# A nanobody interface with a TFIIS N-terminal domain-containing protein

Target, a TFIIS N-terminal domain-containing protein: MGKKEEEDIIRIAKKMDKMAQKKNGAGALDLLKELKCVPMTLELLQSTRIGMSVNAIRKQSTDEEVTSLAKSLIKSWKKLLGQLLLLFMISCPYSV

Starting nanobody (VHH): EVQLVESGGGVVQPGRSLRLSCAASGFLSDDYDYHWVRQAPGKGLEWIGWIIDGSSPDYNPSLKSLVTISRDDSTNTLYLQMNSLRAEDTAIYYCAREDAYTLYPYDFYWGKGTLVTVSS

A model of the two together, with the target as the first chain:
């Protein structure tokens, strides 16, 4: 079960990376909508590069619908990671 | 080098409100997300909330009714408004910055913190 979700995410990430590399975002919105349906977990975010792939699309796209959905996805995934900041110690140069 | 400097802390009575500020030495940028985090004595870090790109803030659900995060790009300042303060809100309050759209690795820059003591 988790393996199928991971395989789907990796497939989508590879397609997005090619789109960003070629600066051709045709179909990016459909892939982002597909990602929205994935039950994302911290483990899947850590085991894939999907965050980097979606961010590359966000940075290069001039389509507001694409950039808006990409931002929304990254925000939802960062919300998962941000809440988990309370569960993991991170190095802070000013903390005791 | 960008620095974040929190201010507005101090001793306040229970039930009162307090607004903390976080001044950025450069300008606030859409390339970063900004957080408020606190650490009570003897406890771990507690995430308060964040604000991105002028979007609506998101909050820790346990604190949502008590806090409001805002930013003022004209003064490059983040704010944390806290209402109905309680003794358990005594903590060092930090603002922190991370790259807005990079999930891994984590690369946070932290302010030095400002102490809030809620005491009768």
């Amino acid at each position: 079960m988790g393996k199928k979700e991971e395989e789907d995410i990796i497939r989508i990430a590879k397609k997005m990376d090619k789109m960003a590399q070629k600066k051709n975002g045709a179909g990016a919105l459909d892939l982002l909508k597909e990602l929205k349906c994935v039950p994302m977990t911290l483990e899947l975010l850590q085991s894939t590069r999907i965050g980097m792939s979606v961010n590359a699309i966000r940075k290069q796209s001039t389509d507001e619908e694409v950039t808006s959905l990409a931002k929304s996805l990254i925000k939802s995934w960062k919300k998962l990671l941000g809440q988990l900041l309370l569960l993991f110690m991170i190095s802070c140069p000013y903390s005791v | 080098e960008v620095q974040l400097v929190e201010s507005g802390g101090g001793v306040v009575q229970p039930g009162r409100s307090l607004r903390l500020s976080c001044a950025a030495s450069g300008f606030l940028s859409d390339d970063y997300d900004y957080h408020w985090v606190r650490q009570a004595p003897g406890k771990g870090l507690e995430w308060i909330g964040w604000i991105i790109d002028g979007s609506s803030p998101d909050y820790n659900p346990s604190l949502k009714s008590l806090v409001t995060i805002s930013r003022d790009d004209s003064t490059n300042t983040l704010y944390l408004q806290m209402n109905s303060l309680r003794a358990e809100d005594t903590a060092i309050y930090y603002c922190a910055r991370e790259d807005a759209y990079t999930l891994y690795p984590y690369d946070f820059y932290w302010g030095k913190g400002t102490l809030v003591t809620v005491s009768s």

The site is mostly helical. Target K78 forms salt bridges with binder D33 and E98 and hydrogen bonds with the CDR3 backbone. CDR3 also covers target N55, R58, K71 and I74 through Y101, and target Q46 and L81 through Y104, while the framework meets target Q83, L86 and C92.

Every structure and binding effect described here is computed, not measured. Numbering is sequential along each chain and follows no antibody scheme. Each round makes substitutions in the baseline, the best binder so far, and is compared with it.

## CDR2, CDR3 and the surroundings of target K78

Round 1 tests S55G/D58G/Y101I/Y106F. In CDR2, S55 and D58 have no steady partners. In CDR3, Y101 makes a backbone hydrogen bond with target N55 and lies against R58, K71 and I74, while Y106 touches target L81. As a result of these substitutions, much predicted affinity is lost. The variant has no reliable pose; removing the broad ring at 101 is one plausible cause.

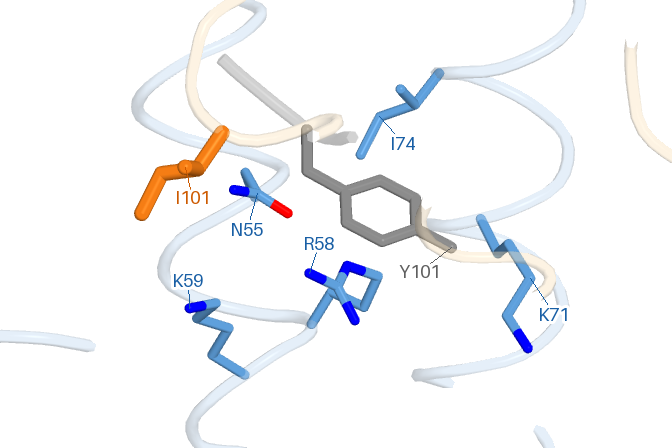
Y101I beside target N55, R58, K59, K71 and I74, with the old side chain gray, the new one orange and target residues blue. Dashes in these pictures mark polar contacts in a single prediction; only those that persist from model to model count as bonds in the text.

Round 2 makes W50D/E98D/D99W/Y104K. Binder W50, E98 and D99 all engage target K78, while Y104 hydrogen-bonds to target Q46 and touches L81. The computed verdict is an impaired binder. Its placement is uncertain, but exchanging aromatic rings for charges may remove useful packing.

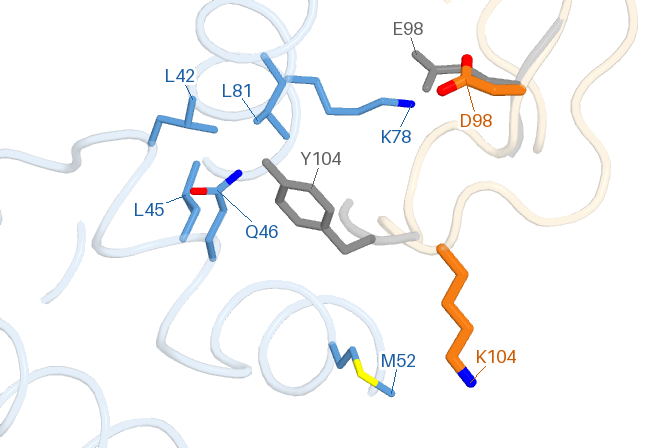
Y104K and E98D, overlaid on the earlier pose, with target L42, L45, Q46, M52, K78 and L81.

Round 3, E98Q, neutralizes a CDR3 acid paired with target K78. The variant's predicted bond with the target is about as strong as the baseline's, and the substitution is not kept. Q98 only grazes K78, and binder W110 leaves target C92. Binder Y104 gains a hydrogen bond to the target's L45 backbone and contact with G51 and M52, which may offset the missing salt bridge.

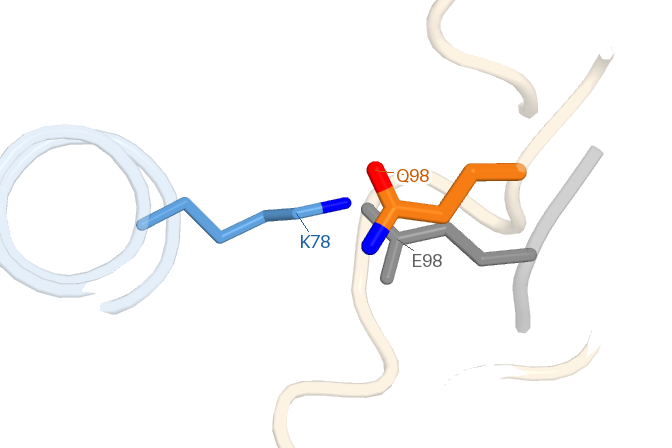
E98Q beside target K78.

Round 4 tests D53A/S56D/D58N/Y101Q. The CDR2 residues have no lasting contacts, whereas Y101 rests on target R58, K71 and I74. The predicted strength of binding shrinks. No dependable pose emerges, though a flexible, polar glutamine probably covers that surface less well than a ring.

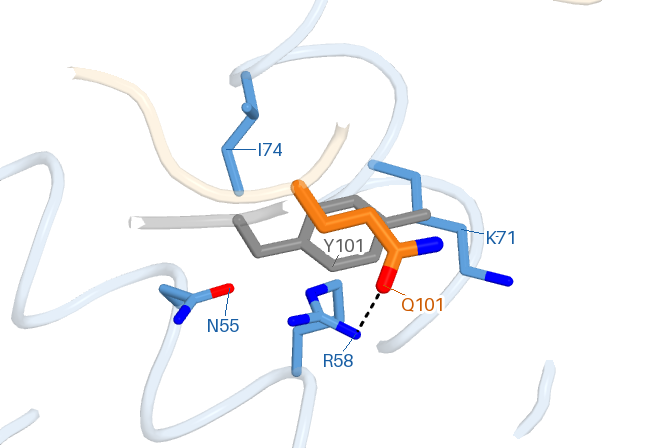
Y101Q with target N55, R58, K71 and I74.

Round 5, Y101F/Y104T, replaces the tyrosines facing target I74 and Q46, respectively. Adding this pair should make binding weaker. Without a trustworthy pose, the missing hydroxyl at 101 and the missing ring at 104 both remain possible causes.

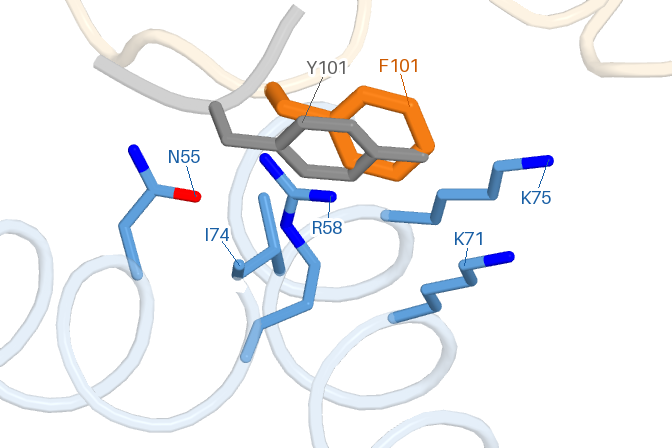
Y101F with target N55, R58, K71, I74 and K75.

Round 6 tests A100E at a CDR3 residue whose backbone hydrogen-bonds to target K78. With this substitution, binding is predicted to be poorer. The complex cannot be placed reliably; the longer, charged side chain may disturb the loop's fit around the lysine.

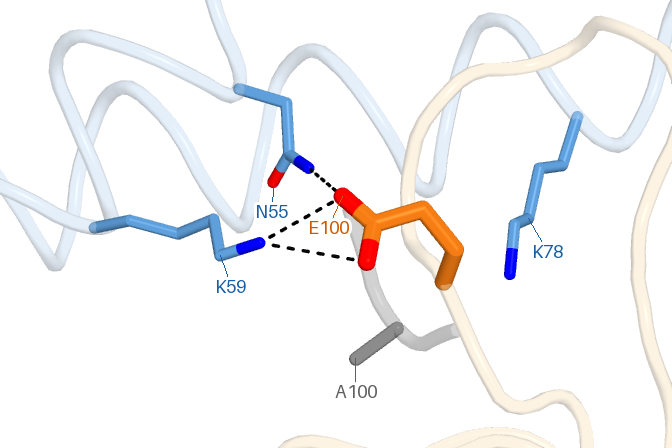
A100E with target N55, K59 and K78.

## CDR1 and the CDR3 rings

Round 7 makes D33E/Y104N. D33 in CDR1 pairs with target K78, and Y104 meets target Q46 and L81. As a result of the substitutions, predicted affinity is lost, so the starting design remains the baseline. The pose is uncertain, and either the longer acid or the small, polar asparagine could be responsible.

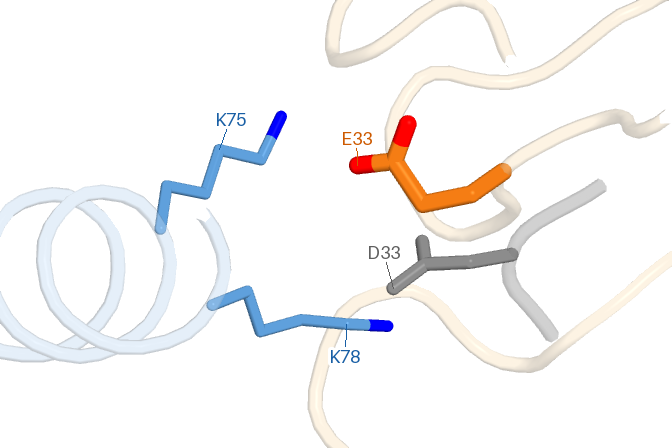
D33E with target K75 and K78.

Round 8, Y104F, removes only the hydroxyl from the ring that contacts target Q46 and L81. The computed verdict is an improved binder, which becomes the baseline. F104 gives up the Q46 hydrogen bond but nestles among target L42, L45, Q46, L81 and F88. Binder W47 gains target G82, while binder L103 leaves L81. This largely hydrophobic patch seems to suit a nonpolar ring, which avoids the cost of stripping water from a hydroxyl.

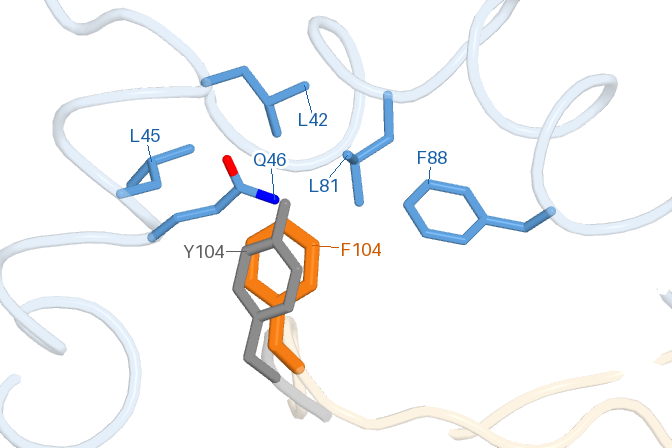
Y104F with target L42, L45, Q46, L81 and F88.

Round 9 tests Y101H, where the tyrosine now spans target R58, K71, I74 and K75. In this variant, the modelled bond with the target is far weaker than in the baseline. No credible pose results. Arginine and lysine offer long hydrocarbon stems for packing, and the smaller, more polar histidine may cover them poorly.

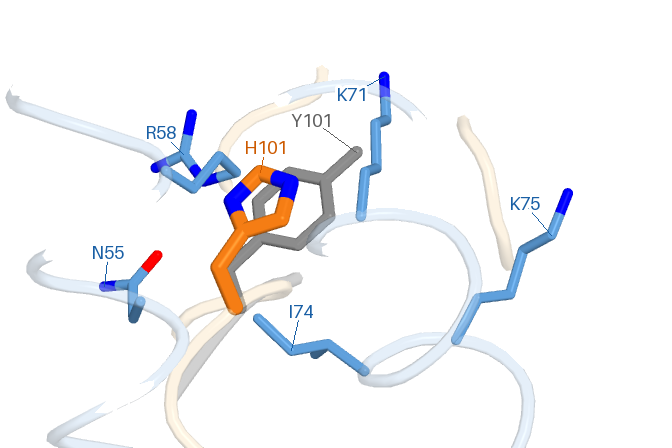
Y101H with target N55, R58, K71, I74 and K75.

Round 10 makes D33E alone, lengthening an acid that now bridges target K75 and K78. The predicted strength of binding falls. E33 keeps only the K78 bridge, binder D53 takes over K75, and F104 loses target L81. The extra methylene may shift the binder unfavorably, despite new framework contacts with target Y94.

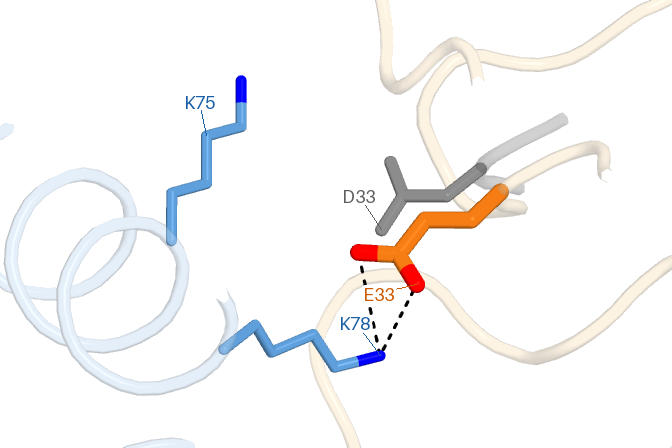
D33E beside target K75 and K78.

## CDR3 and the hydrophobic surface around target L81

Round 11 tests F104G/Y106D. F104 occupies the patch around target L45 and L81, and Y106 touches target L81, L85 and F88. Adding these substitutions should make binding much weaker. There is no reliable pose to inspect, but glycine would leave the patch uncovered and could loosen the loop.

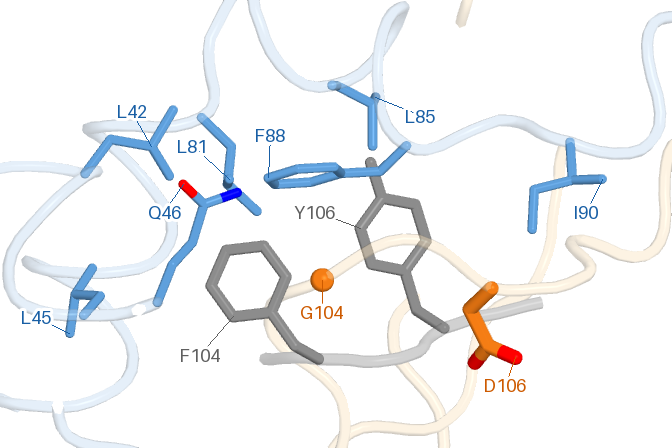
F104G and Y106D with target L42, L45, Q46, L81, L85, F88 and I90.

Round 12, E98D/F104D/Y106D/F108L, replaces the same rings, along with E98, paired with target K78, and F108, which touches target M89. If these substitutions are made, binding is expected to be far poorer. The pose is unresolved; burying a charge at 104 among target leucines is a likely penalty.

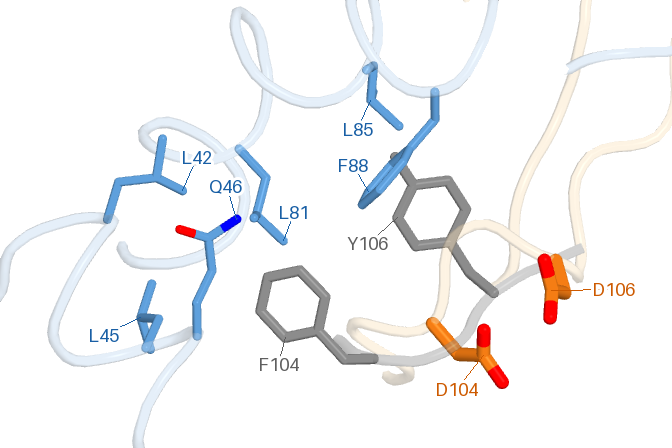
F104D and Y106D with target L42, L45, Q46, L81, L85 and F88.

Round 13 makes L103Y, at a leucine seated against target L45, G51, W77 and K78. As a result, a large amount of predicted affinity is lost. The variant finds no convincing pose, suggesting that this space cannot accept a longer, rigid ring with a polar tip.

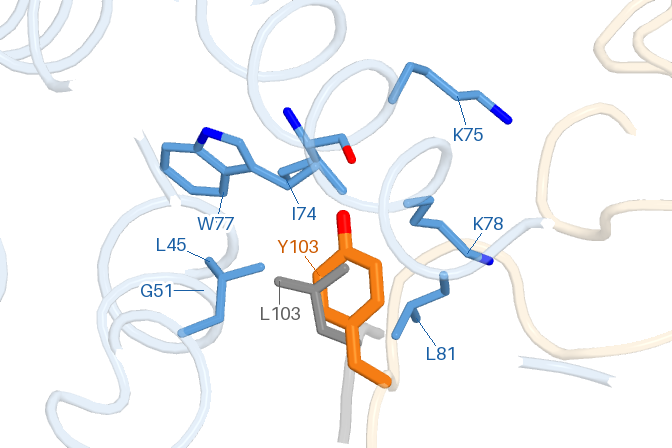
L103Y, overlaid on the earlier pose, with target L45, G51, I74, K75, W77, K78 and L81.

Round 14 tests Y101F/F104L, changing the ring over target R58, K71, I74 and K75 and the ring in the L45 patch. The predicted verdict is an impaired binder. F101 keeps the tyrosine's contacts, but L104 reaches only target L81. Among other shifts, target K75 trades binder D33 for D53. Thinner packing at 104 is the likeliest cause, although the hydroxyl at 101 may also matter.

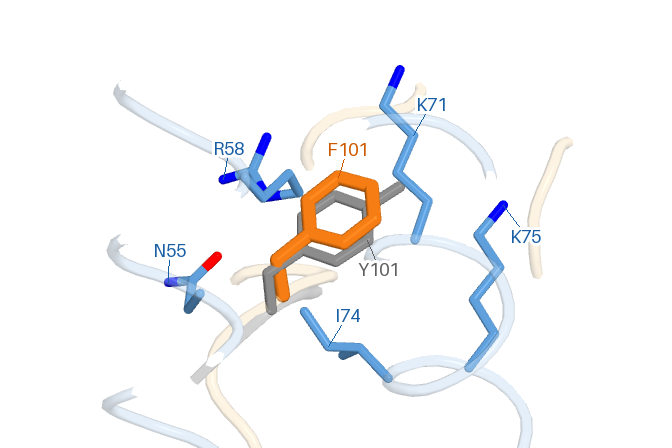
Y101F beside target N55, R58, K71, I74 and K75.

Round 15, E98D/Y106D, shortens the acid paired with target K78 and replaces the ring on target L81, L85 and F88. The modelled bond with the target is stronger than in the baseline, and both substitutions carry forward. D98 keeps the salt bridge, while D106 has no stable partner. Binder T102 replaces A100 as a backbone partner of K78, and binder P105 also meets that lysine, though the bridge from binder D33 to target K75 goes. CDR3 may settle better around K78, but neither substitution can be credited alone. The result also points toward position 104 as the main problem in rounds 11 and 12.

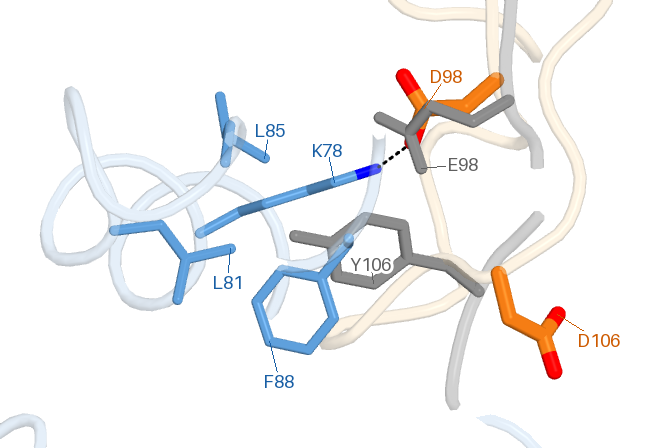
Y106D and E98D with target K78, L81, L85 and F88.

## CDR1 and CDR3 near target F88 and M89

Round 16 makes D33A/F104W/D107E/F108M. D33 pairs with target K78, F104 touches target L45, Q46, L81 and F88, D107 has no steady partner, and F108 meets target F88 and M89. The predicted strength of binding grows, and this variant becomes the baseline. W104 keeps the same neighbors, A33 scarcely reaches K78, E107 remains unengaged, and M108 retains M89. Binder L103 gains target G51, and binder Y94 hydrogen-bonds to the backbone of target Y94. The larger indole may cover the patch more fully, but the contacts do not reveal which substitution helps.

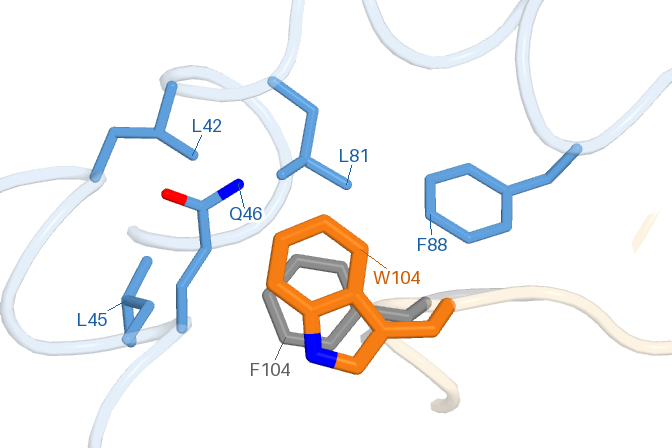
F104W with target L42, L45, Q46, L81 and F88.

Round 17 tests H35F at a CDR1 histidine touching target M89. Adding it should make binding weaker. F35 meets target L85 instead, and binder L103 gains a backbone hydrogen bond to target K78. However, binder Q39 loses its packing against target S95, and binder N60 its hydrogen bond to target Q83. The bulkier ring may displace the framework.

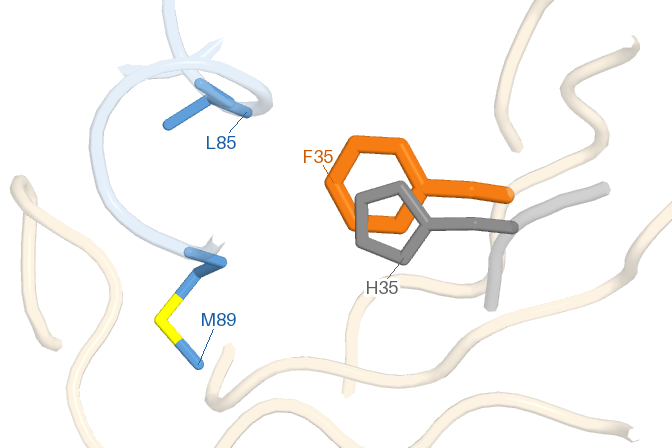
H35F with target L85 and M89.

## CDR3 across target I74 and L45

Round 18, Y101D/W104M, replaces the ring over target R58, K71, I74 and K75 and the indole against target L45, Q46, L81 and F88. With this pair, binding is expected to be much poorer. No secure pose is found. Nearby positive charges might seem to invite aspartate, but they apparently cannot make up for the loss of both rings.

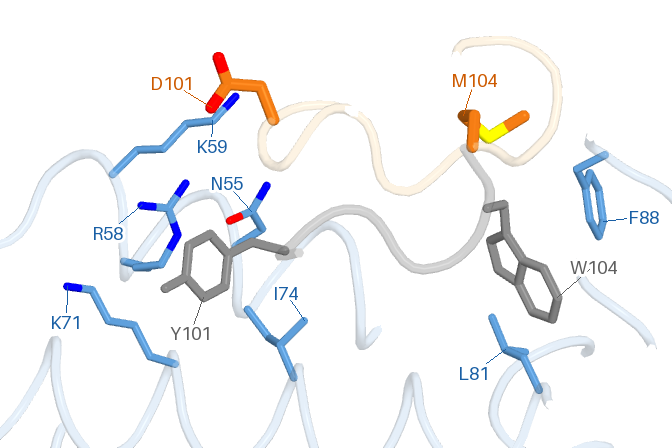
Y101D and W104M, overlaid on the earlier pose, with target N55, R58, K59, K71, I74, L81 and F88.

Round 19 tests I52D/D98E/Y101S/L103Y. I52 in CDR2 lies along target K78 and K79, D98 pairs with K78, Y101 covers the target's I74 surface, and L103 sits by target W77. As a result of these substitutions, predicted affinity drops sharply. The pose is unreliable, but the loss agrees with the single substitutions at 101 and 103 in rounds 9 and 13.

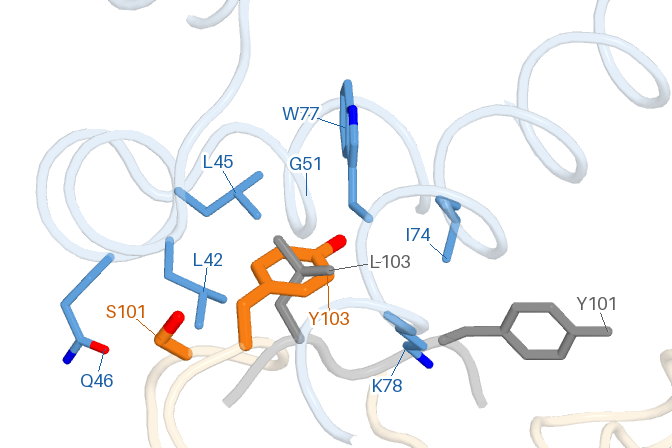
L103Y and Y101S with target L42, L45, Q46, G51, I74, W77 and K78.

## The whole interface

The best design comes from round 16. It carries D33A/E98D/Y104W/Y106D/D107E/F108M relative to the start, has a confidently modelled interface, and is predicted to bind far better.

Its sequence: EVQLVESGGGVVQPGRSLRLSCAASGFLSDDYAYHWVRQAPGKGLEWIGWIIDGSSPDYNPSLKSLVTISRDDSTNTLYLQMNSLRAEDTAIYYCARDDAYTLWPDEMYWGKGTLVTVSS

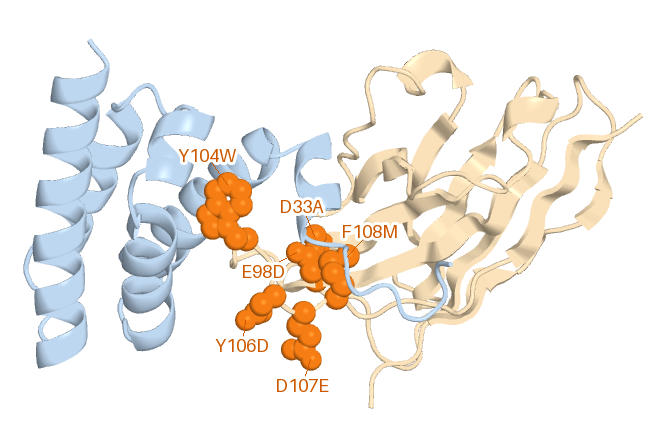
The whole final complex, with the target pale blue, the binder pale orange and side chains that differ from the start as orange spheres.

The predictions favor a binder anchored by CDR3 positions 101, 103 and 104. They prefer tyrosine at 101, lying across target I74 and the neighboring basic side chains; every variant replacing it fares worse, though only histidine is tested alone. Leucine at 103 suits the space by target G51 and W77. Position 104 favors a large hydrophobic ring, phenylalanine or tryptophan, against target L45, L81 and F88.

Around target K78, the favored arrangement combines an aspartate at 98, a backbone hydrogen bond from T102, and packing from W50 and I52. The best design needs neither an acid at 33 nor a ring at 106. Binder H35 and M108 meet target M89, while framework W47, N60, Q39 and W110 extend the interface from target G82 to S95.

The predictions argue against small or charged residues at 101 and 104, tyrosine at 103, glutamate at 33 or 100, and phenylalanine at 35. Although the site is rich in lysine, they favor well-fitted hydrophobic side chains around a well-placed acid over simply adding negative charge.